A helical minibinder against a bacterial GDSL family lipase

The starting design is an 86-residue minibinder that rests mainly with its third helix against a bacterial lipase of the GDSL family. All structures here are computed, and each reported effect reflects a prediction of interface quality, not a measurement.

Target sequence: MQILFLGDSLVEFHNWQTCFPAHRVVNAGRAGETVAGLLATLPRHLRRCPDPERVVIMIGTNNLLREEYGFLPEYAEILDVLGSALAPARITVTSLPPIRAAHLAPTVVPRLNEGLLQLSQQKKVAFLDLCAAFNTGEPDAAACFAEDGVHFSDLGYSIWSAWLARVL

Starting binder sequence: SMQKKAEKMFKKMDKEHRKKARDEAKELRKEFKKKKAKIRKNSKSKEEAAAKLAKASANPARLLYMAVVKFYAAFKRKLRGESDDD

Predicted starting complex, target first:
């Protein structure tokens, strides 16, 4: 199957092709990308990968780092464009990860992830909860992060890849 | 830490991408300065503004880190012969 990965550095910095050797991976993650930036660049990604069977998206971490929390409307537009342009591709929305950033109140990521879940249900796309994934069997999600508290450790990527493999 | 990671990545980039990272960090600082001004203007009280500003304080290390990660990735793509549009 052809799988399109969309997002920021958390998507870009992983070798998804090695994780899914039986598939054709297009890694379109771009470090520094925001939700609005991804929406603006979607036409380029769609020209590069016009007929994937699967789309995996994780975006919004750079919005959190920029202290921009009102991005769900643009996320909805992304899902509308993907659903229209790539039907019948199965789309999986990935939650925001539980990043370890001192500037974030503890309620910010959970509230945004509840919004993403509701949006995913409304748009009839799959939802992968990284907070649940990182906490399953590992009560300290810190082991899933590198020292910067934002990028994932090898353990974090192995957990994400294992959960993703079950829903692809 | 973010600061140590940013310094390490910055040193590995060529002159072009280091300049782009510096310019981006400068733009991020301007954006946060505007955001702080807006919080002061729109808050209901001095106490509300101070609380929001304490949480919204632009950490220079975080802003530099964001810019450096972005342009380090762009530099690595250039080395692989990839364009930002591909």
């Amino acid at each position: 199957m052809q799988i399109l990965f969309l997002g920021d550095s958390l998507v870009e910095f992983h070798n998804w092709q090695t994780c899914f050797p039986a598939h054709r991976v297009v890694n379109a993650g771009r470090a520094g990308e925001t939700v609005a930036g991804l929406l603006a660049t979607l036409p380029r990604h769609l020209r590069r990968c016009p007929d994937p069977e699967r789309v995996v998206i994780m975006i919004g971490t750079n919005n959190l780092l920029r202290e921009e929390y009102g991005f769900l409307p643009e996320y909805a537009e992304i899902l509308d464009v993907l659903g229209s342009a790539l039907a019948p591709a199965r789309i999986t929305v990935t939650s925001l990860p539980p990043i370890r950033a001192a500037h974030l109140a503890p309620t910010v990521v959970p509230r945004l992830n509840e919004g993403l879940l509701q949006l995913s249900q409304q748009k009839k796309v799959a939802f992968l909860d990284l907070c649940a994934a990182f906490n399953t069997g590992e009560p300290d999600a810190a082991a899933c992060f590198a020292e910067d508290g934002v990028h994932f450790s090898d353990l974090g990527y192995s957990i994400w890849s294992a959960w993703l493999a079950r829903v692809l | 830490s973010m600061q140590k990671k940013a310094e390490k990545m910055f040193k590995k980039m060529d002159k072009e991408h280091r300049k782009k990272a510096r310019d981006e960090a400068k733009e991020l600082r301007k954006e946060f300065k505007k955001k702080k001004a807006k919080i002061r203007k729109n808050s209901k009280s001095k106490e509300e503004a101070a609380a929001k500003l304490a949480k919204a304080s632009a950490n220079p290390a975080r802003l530099l880190y964001m810019a450096v990660v972005k342009f380090y990735a762009a530099f690595k793509r250039k080395l692989r012969g990839e364009s930002d549009d591909d």

Along helix 3, binder Y65 hydrogen-bonds to target D148, and binder M66 lies against target L65. Binder V69 and A73 meet target F13, binder K70 rests on target A31 and G32, and binder R77 forms a salt bridge with target E12 beside target R30. From helix 2, binder E31, F32 and K35 reach the target's R66 and E67, while D85 in the binder's acidic tail pairs with target R44. Each mutant carries one binder edit and is compared with the current lead, initially this design.

K70D, in helix 3, is predicted to destabilize the complex greatly. The lysine lies against target A31 and G32, whereas with aspartate no reliable pose emerges. A plausible reading is that this small patch suits lysine's long aliphatic stem and poorly accommodates a short side chain that holds a negative charge near the backbone.

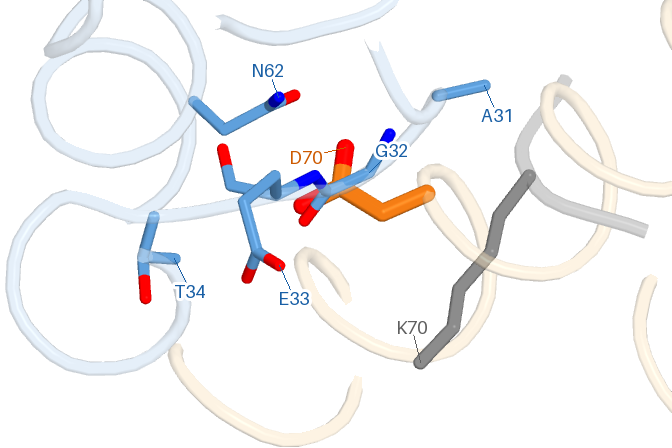
K70D overlaid on the earlier pose near target A31, G32 and E33, with the old side chain gray, the new one orange and target residues blue. Each close-up shows one of several predicted models, with close polar atoms joined by dashes; the discussion ignores those that don't recur across predictions.

For P60E, early in helix 3, the predicted effect is positive, and this mutant becomes the current lead. Neither residue keeps a steady contact with the target. Neighboring binder N59 gains a hydrogen bond to the backbone of target L65, while the salt bridge from binder D85 to target R44 disappears. The benefit is probably indirect: proline restricts the backbone, and replacing it may let this end of the helix settle differently.

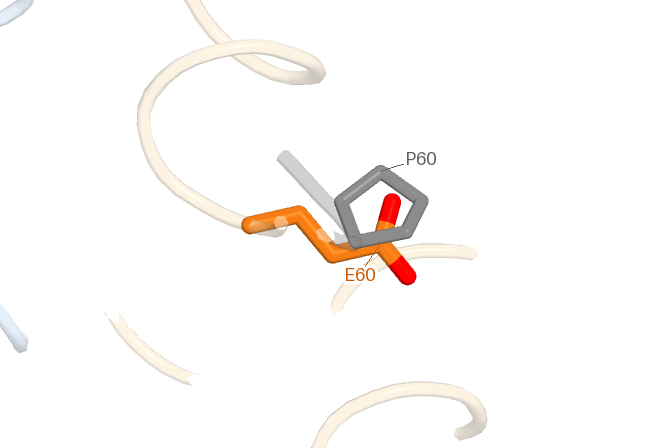
P60E, with no target residue near enough to be drawn.

D86L, at the binder's C-terminus, is predicted to be harmless but no improvement. Aspartate only grazes target R44, while leucine packs against it. The added contact may count for little on a mobile tail, and the edit is not kept.

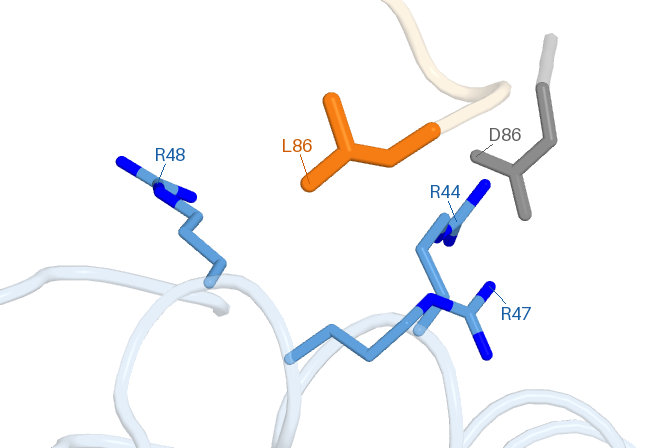
D86L beside target R44, R47 and R48.

The conservative exchange R77K in helix 3 is predicted to be very harmful. Lysine keeps the salt bridge with target E12 and packs against that residue, but loses arginine's contact with target R30. Positive charge alone is thus not enough. Arginine's longer reach and flat guanidinium group may let it lie against R30, despite their like charges, while also pairing with E12.

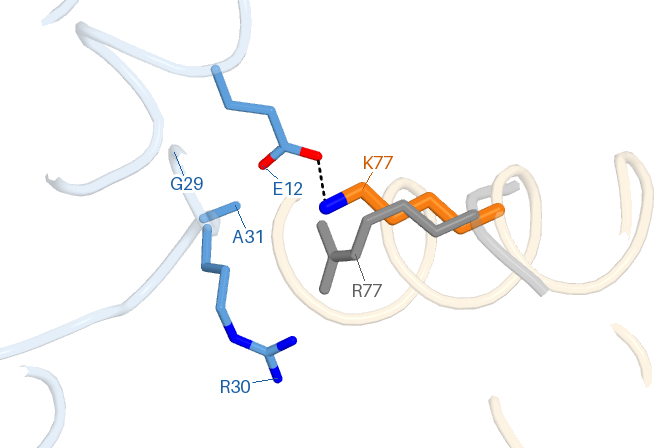
R77K among target E12, R30 and A31.

L28I, in helix 2, leaves the prediction essentially unchanged. Both isomers only brush target R66, which suggests a peripheral position. Binder M66 loses its contact with target L65 at no evident cost, and the current lead stands.

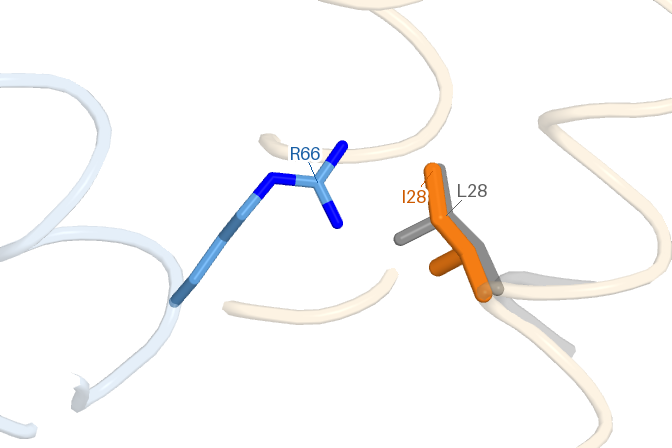
L28I next to target R66.

The predicted effect of D86S is neutral. Serine gives up aspartate's faint contact with target R44 and makes no lasting one of its own. With acidic, hydrophobic and small polar residues faring alike, the terminal position appears to matter little.

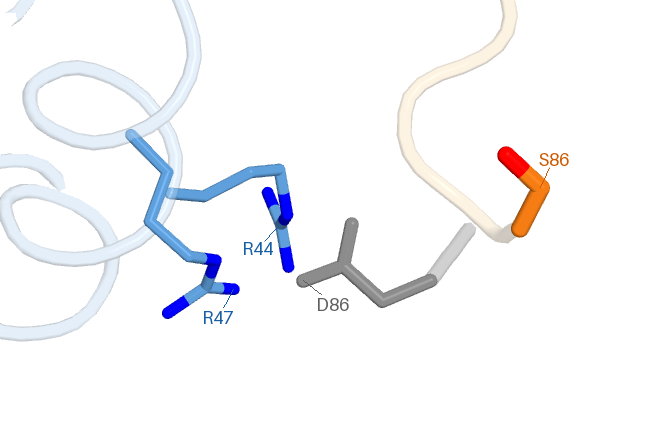
D86S near target R44 and R47.

N59L, in helix 3, is predicted to be neither helpful nor harmful. Asparagine hydrogen-bonds to the backbone of target L65 and to target H103, against which it also packs. Leucine cannot make those bonds and instead lies against target E67 and H103. Packing seems to offset the lost polar contacts, and asparagine stays.

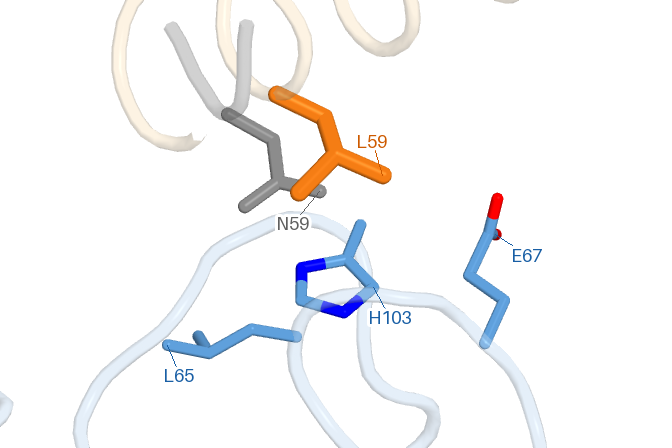
N59L with target L65, E67 and H103.

Lengthening a tail residue with D84E has no appreciable predicted effect. Aspartate packs against target R30 and forms a salt bridge with it, whereas glutamate hydrogen-bonds to target R44 through its own backbone. The tail apparently has several comparable ways to rest on these arginines.

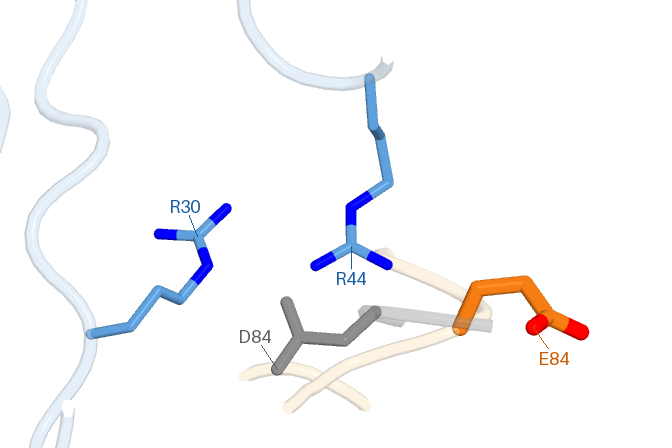
D84E with target R30 and R44.

A73R, in helix 3, is predicted to destabilize the complex severely. Alanine sits against target F13; arginine still touches F13 and adds packing and a salt bridge with target E12. Farther away, however, binder K35 loses its salt bridge with target E67, binder N59 its packing against target H103, and binder M66 its contact with target L65. Other contacts form, and binder E31 approaches the like charge of target E68. The bulky residue probably shifts the whole binder, at a cost that the new salt bridge cannot repay.

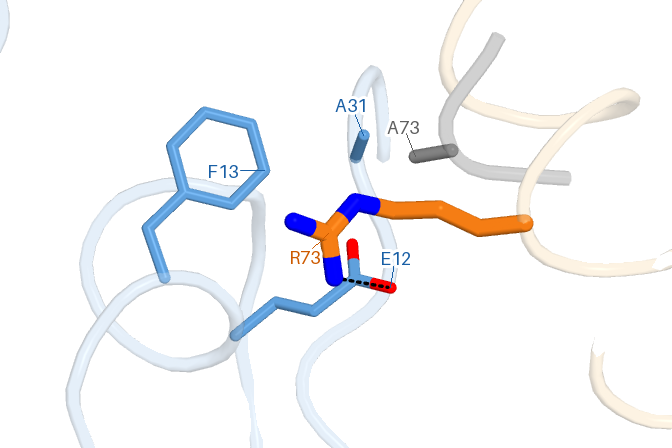
A73R facing target E12, F13 and A31.

D84P is predicted to be harmless, without any gain. Proline abandons the salt bridge and packing with target R30 and finds no steady partner, further evidence that this ion pair is dispensable.

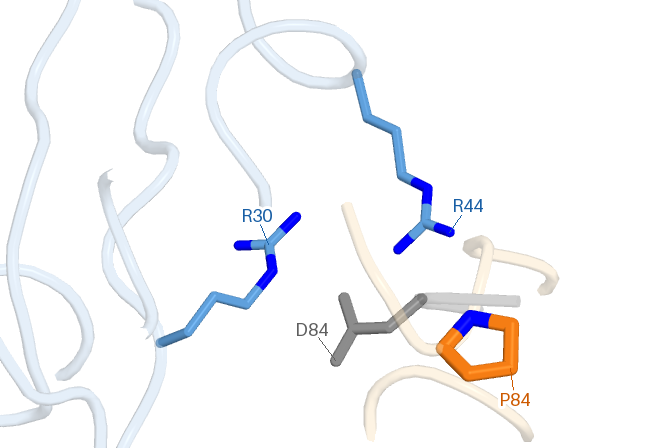
D84P near target R30 and R44.

R62M, in helix 3, is predicted to stabilize the complex and joins P60E in the current lead. Arginine lies against target L65 and A101 and hydrogen-bonds to the backbone of target D148; methionine packs against target V150 instead. Binder Y65 regains its starting hydrogen bond and packing with D148, while binder N59 loses its bond to the backbone of target L65. A flexible, uncharged side chain likely suits this partly hydrophobic surface and may leave D148 more accessible to the tyrosine.

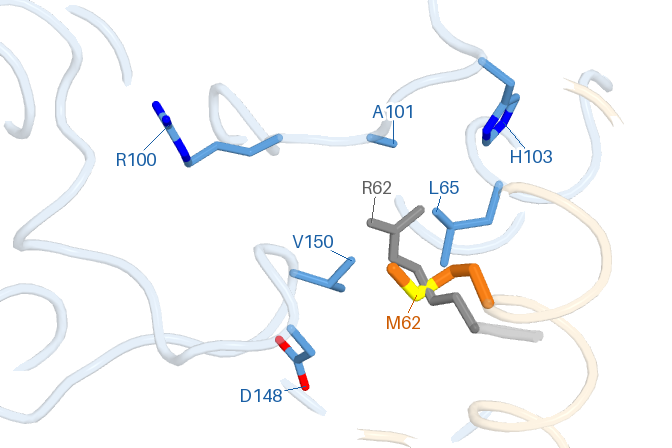
R62M among target L65, A101, D148 and V150.

For A73I the predicted effect is strongly negative. Alanine's contact with target F13 gives way to a complex with no dependable pose. Hydrophobic isoleucine might seem a natural partner for an aromatic ring, but both it and arginine fare far worse than alanine. The simplest inference is that the helix passes too close to F13 to admit a large side chain.

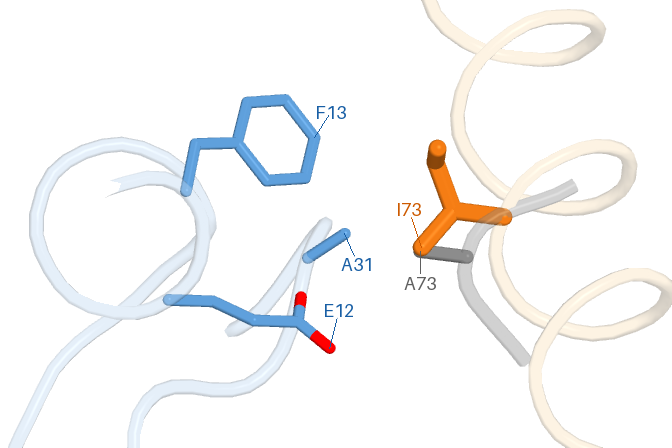
A73I facing target E12, F13 and A31.

N59K is predicted to be helpful, and is carried forward with P60E/R62M. In the current lead, asparagine merely packs against target H103. Lysine keeps that contact, lies along target R66 and E67, hydrogen-bonds to the backbone of R66 and forms a salt bridge with E67. Binder M62 now also reaches target L65 and H103, and the backbone of binder S1 bonds to target E147, while salt bridges from binder K35 to target E67 and binder D86 to target R44 are lost. Leucine reached E67 and H103 without benefit, so lysine's charged tip probably makes the difference, although leucine was tried before R62M was present.

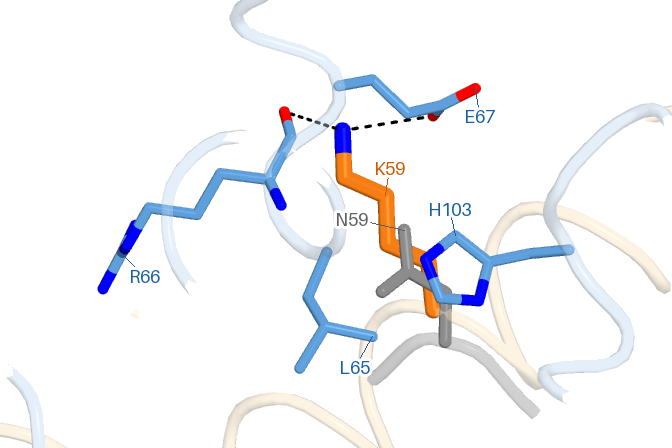
N59K with target L65, R66, E67 and H103.

At the binder's N-terminus, S1D makes no real difference to the prediction. Serine's backbone hydrogen bond to target E147 dwindles to a glancing contact with aspartate, which suggests that this bond contributes little.

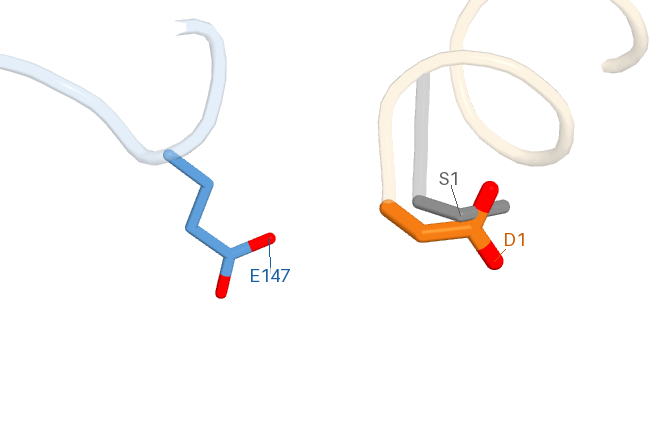
S1D beside target E147.

The predicted effect of S83T, in the tail, is negligible. Serine only skims target R30, and threonine has no steady contact. The distant bond from binder S1 to target E147 also lapses, for no reason apparent in the contacts.

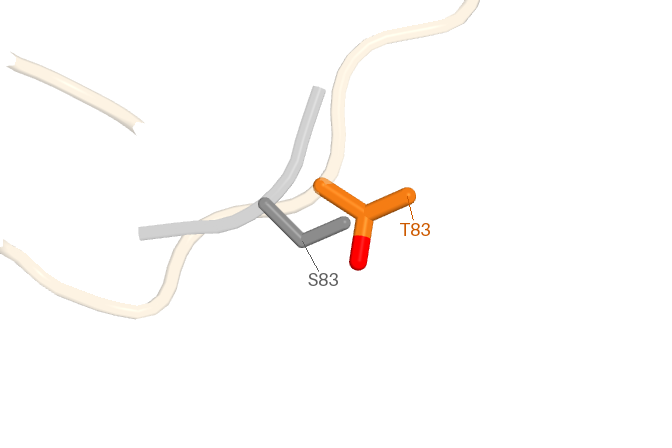
S83T, with no target residue within drawing range.

D85L is predicted to leave the complex about as stable as before. Aspartate and leucine both make only marginal contact with target R44, so removing the charge seems to sacrifice little.

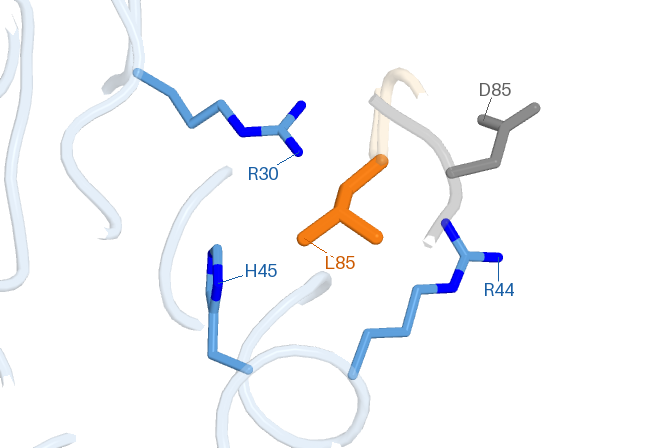
D85L near target R30, R44 and H45.

Reversing a charge in helix 3 with K55E is predicted to be neutral. Lysine grazes target H103 and glutamate packs against it, while binder S1 again loses its bond to target E147. This position at the rim appears to accept either charge, and the edit is not kept.

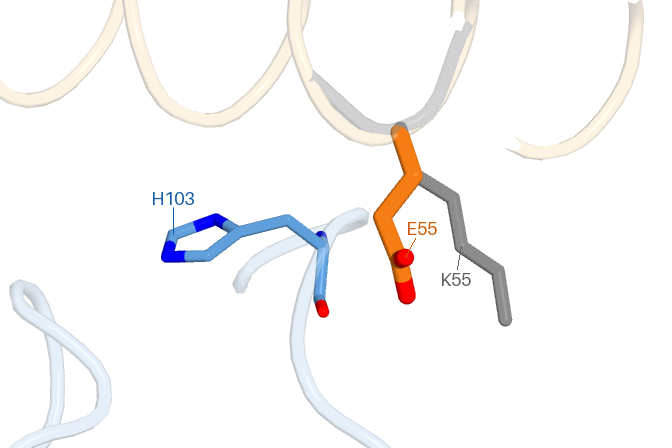
K55E beside target H103.

The best design overall is N59K/P60E/R62M. Its interface is modelled with confidence and is predicted to be much better than that of the starting design.

Final binder sequence: SMQKKAEKMFKKMDKEHRKKARDEAKELRKEFKKKKAKIRKNSKSKEEAAAKLAKASAKEAMLLYMAVVKFYAAFKRKLRGESDDD

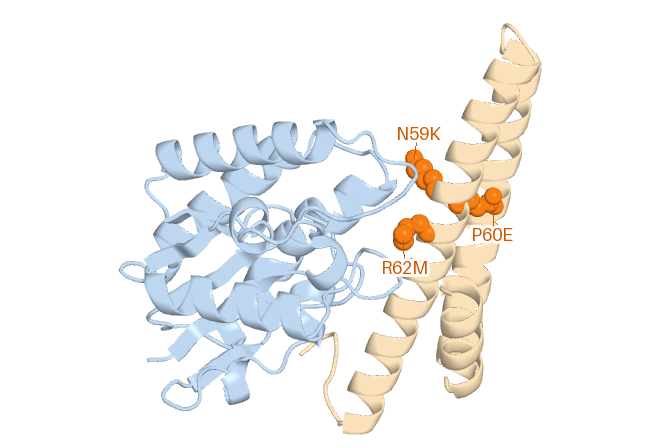
The whole final complex, with the target pale blue, the binder pale orange and the side chains that differ from the start as orange spheres.

The predictions favor a binder that carries its interface on helix 3. At one end, they favor lysine at position 59 to pair with target E67, glutamate over proline at 60, and methionine over arginine at 62, against target L65, H103 and V150. In the middle, binder L63, M66 and V69 supply hydrophobic packing across target L65, H151 and F13, and binder Y65 bonds to target D148, although these positions were not varied. Farther along, the predictions favor lysine at 70 over target A31 and G32, a small alanine at 73 against target F13, and arginine at 77 spanning target E12 and R30. The changes to avoid are aspartate at 70, bulk at 73 and lysine at 77. The edits tried at the binder's N-terminus, its acidic tail and rim positions 28 and 55 bring little predicted gain or loss, even when they add a contact.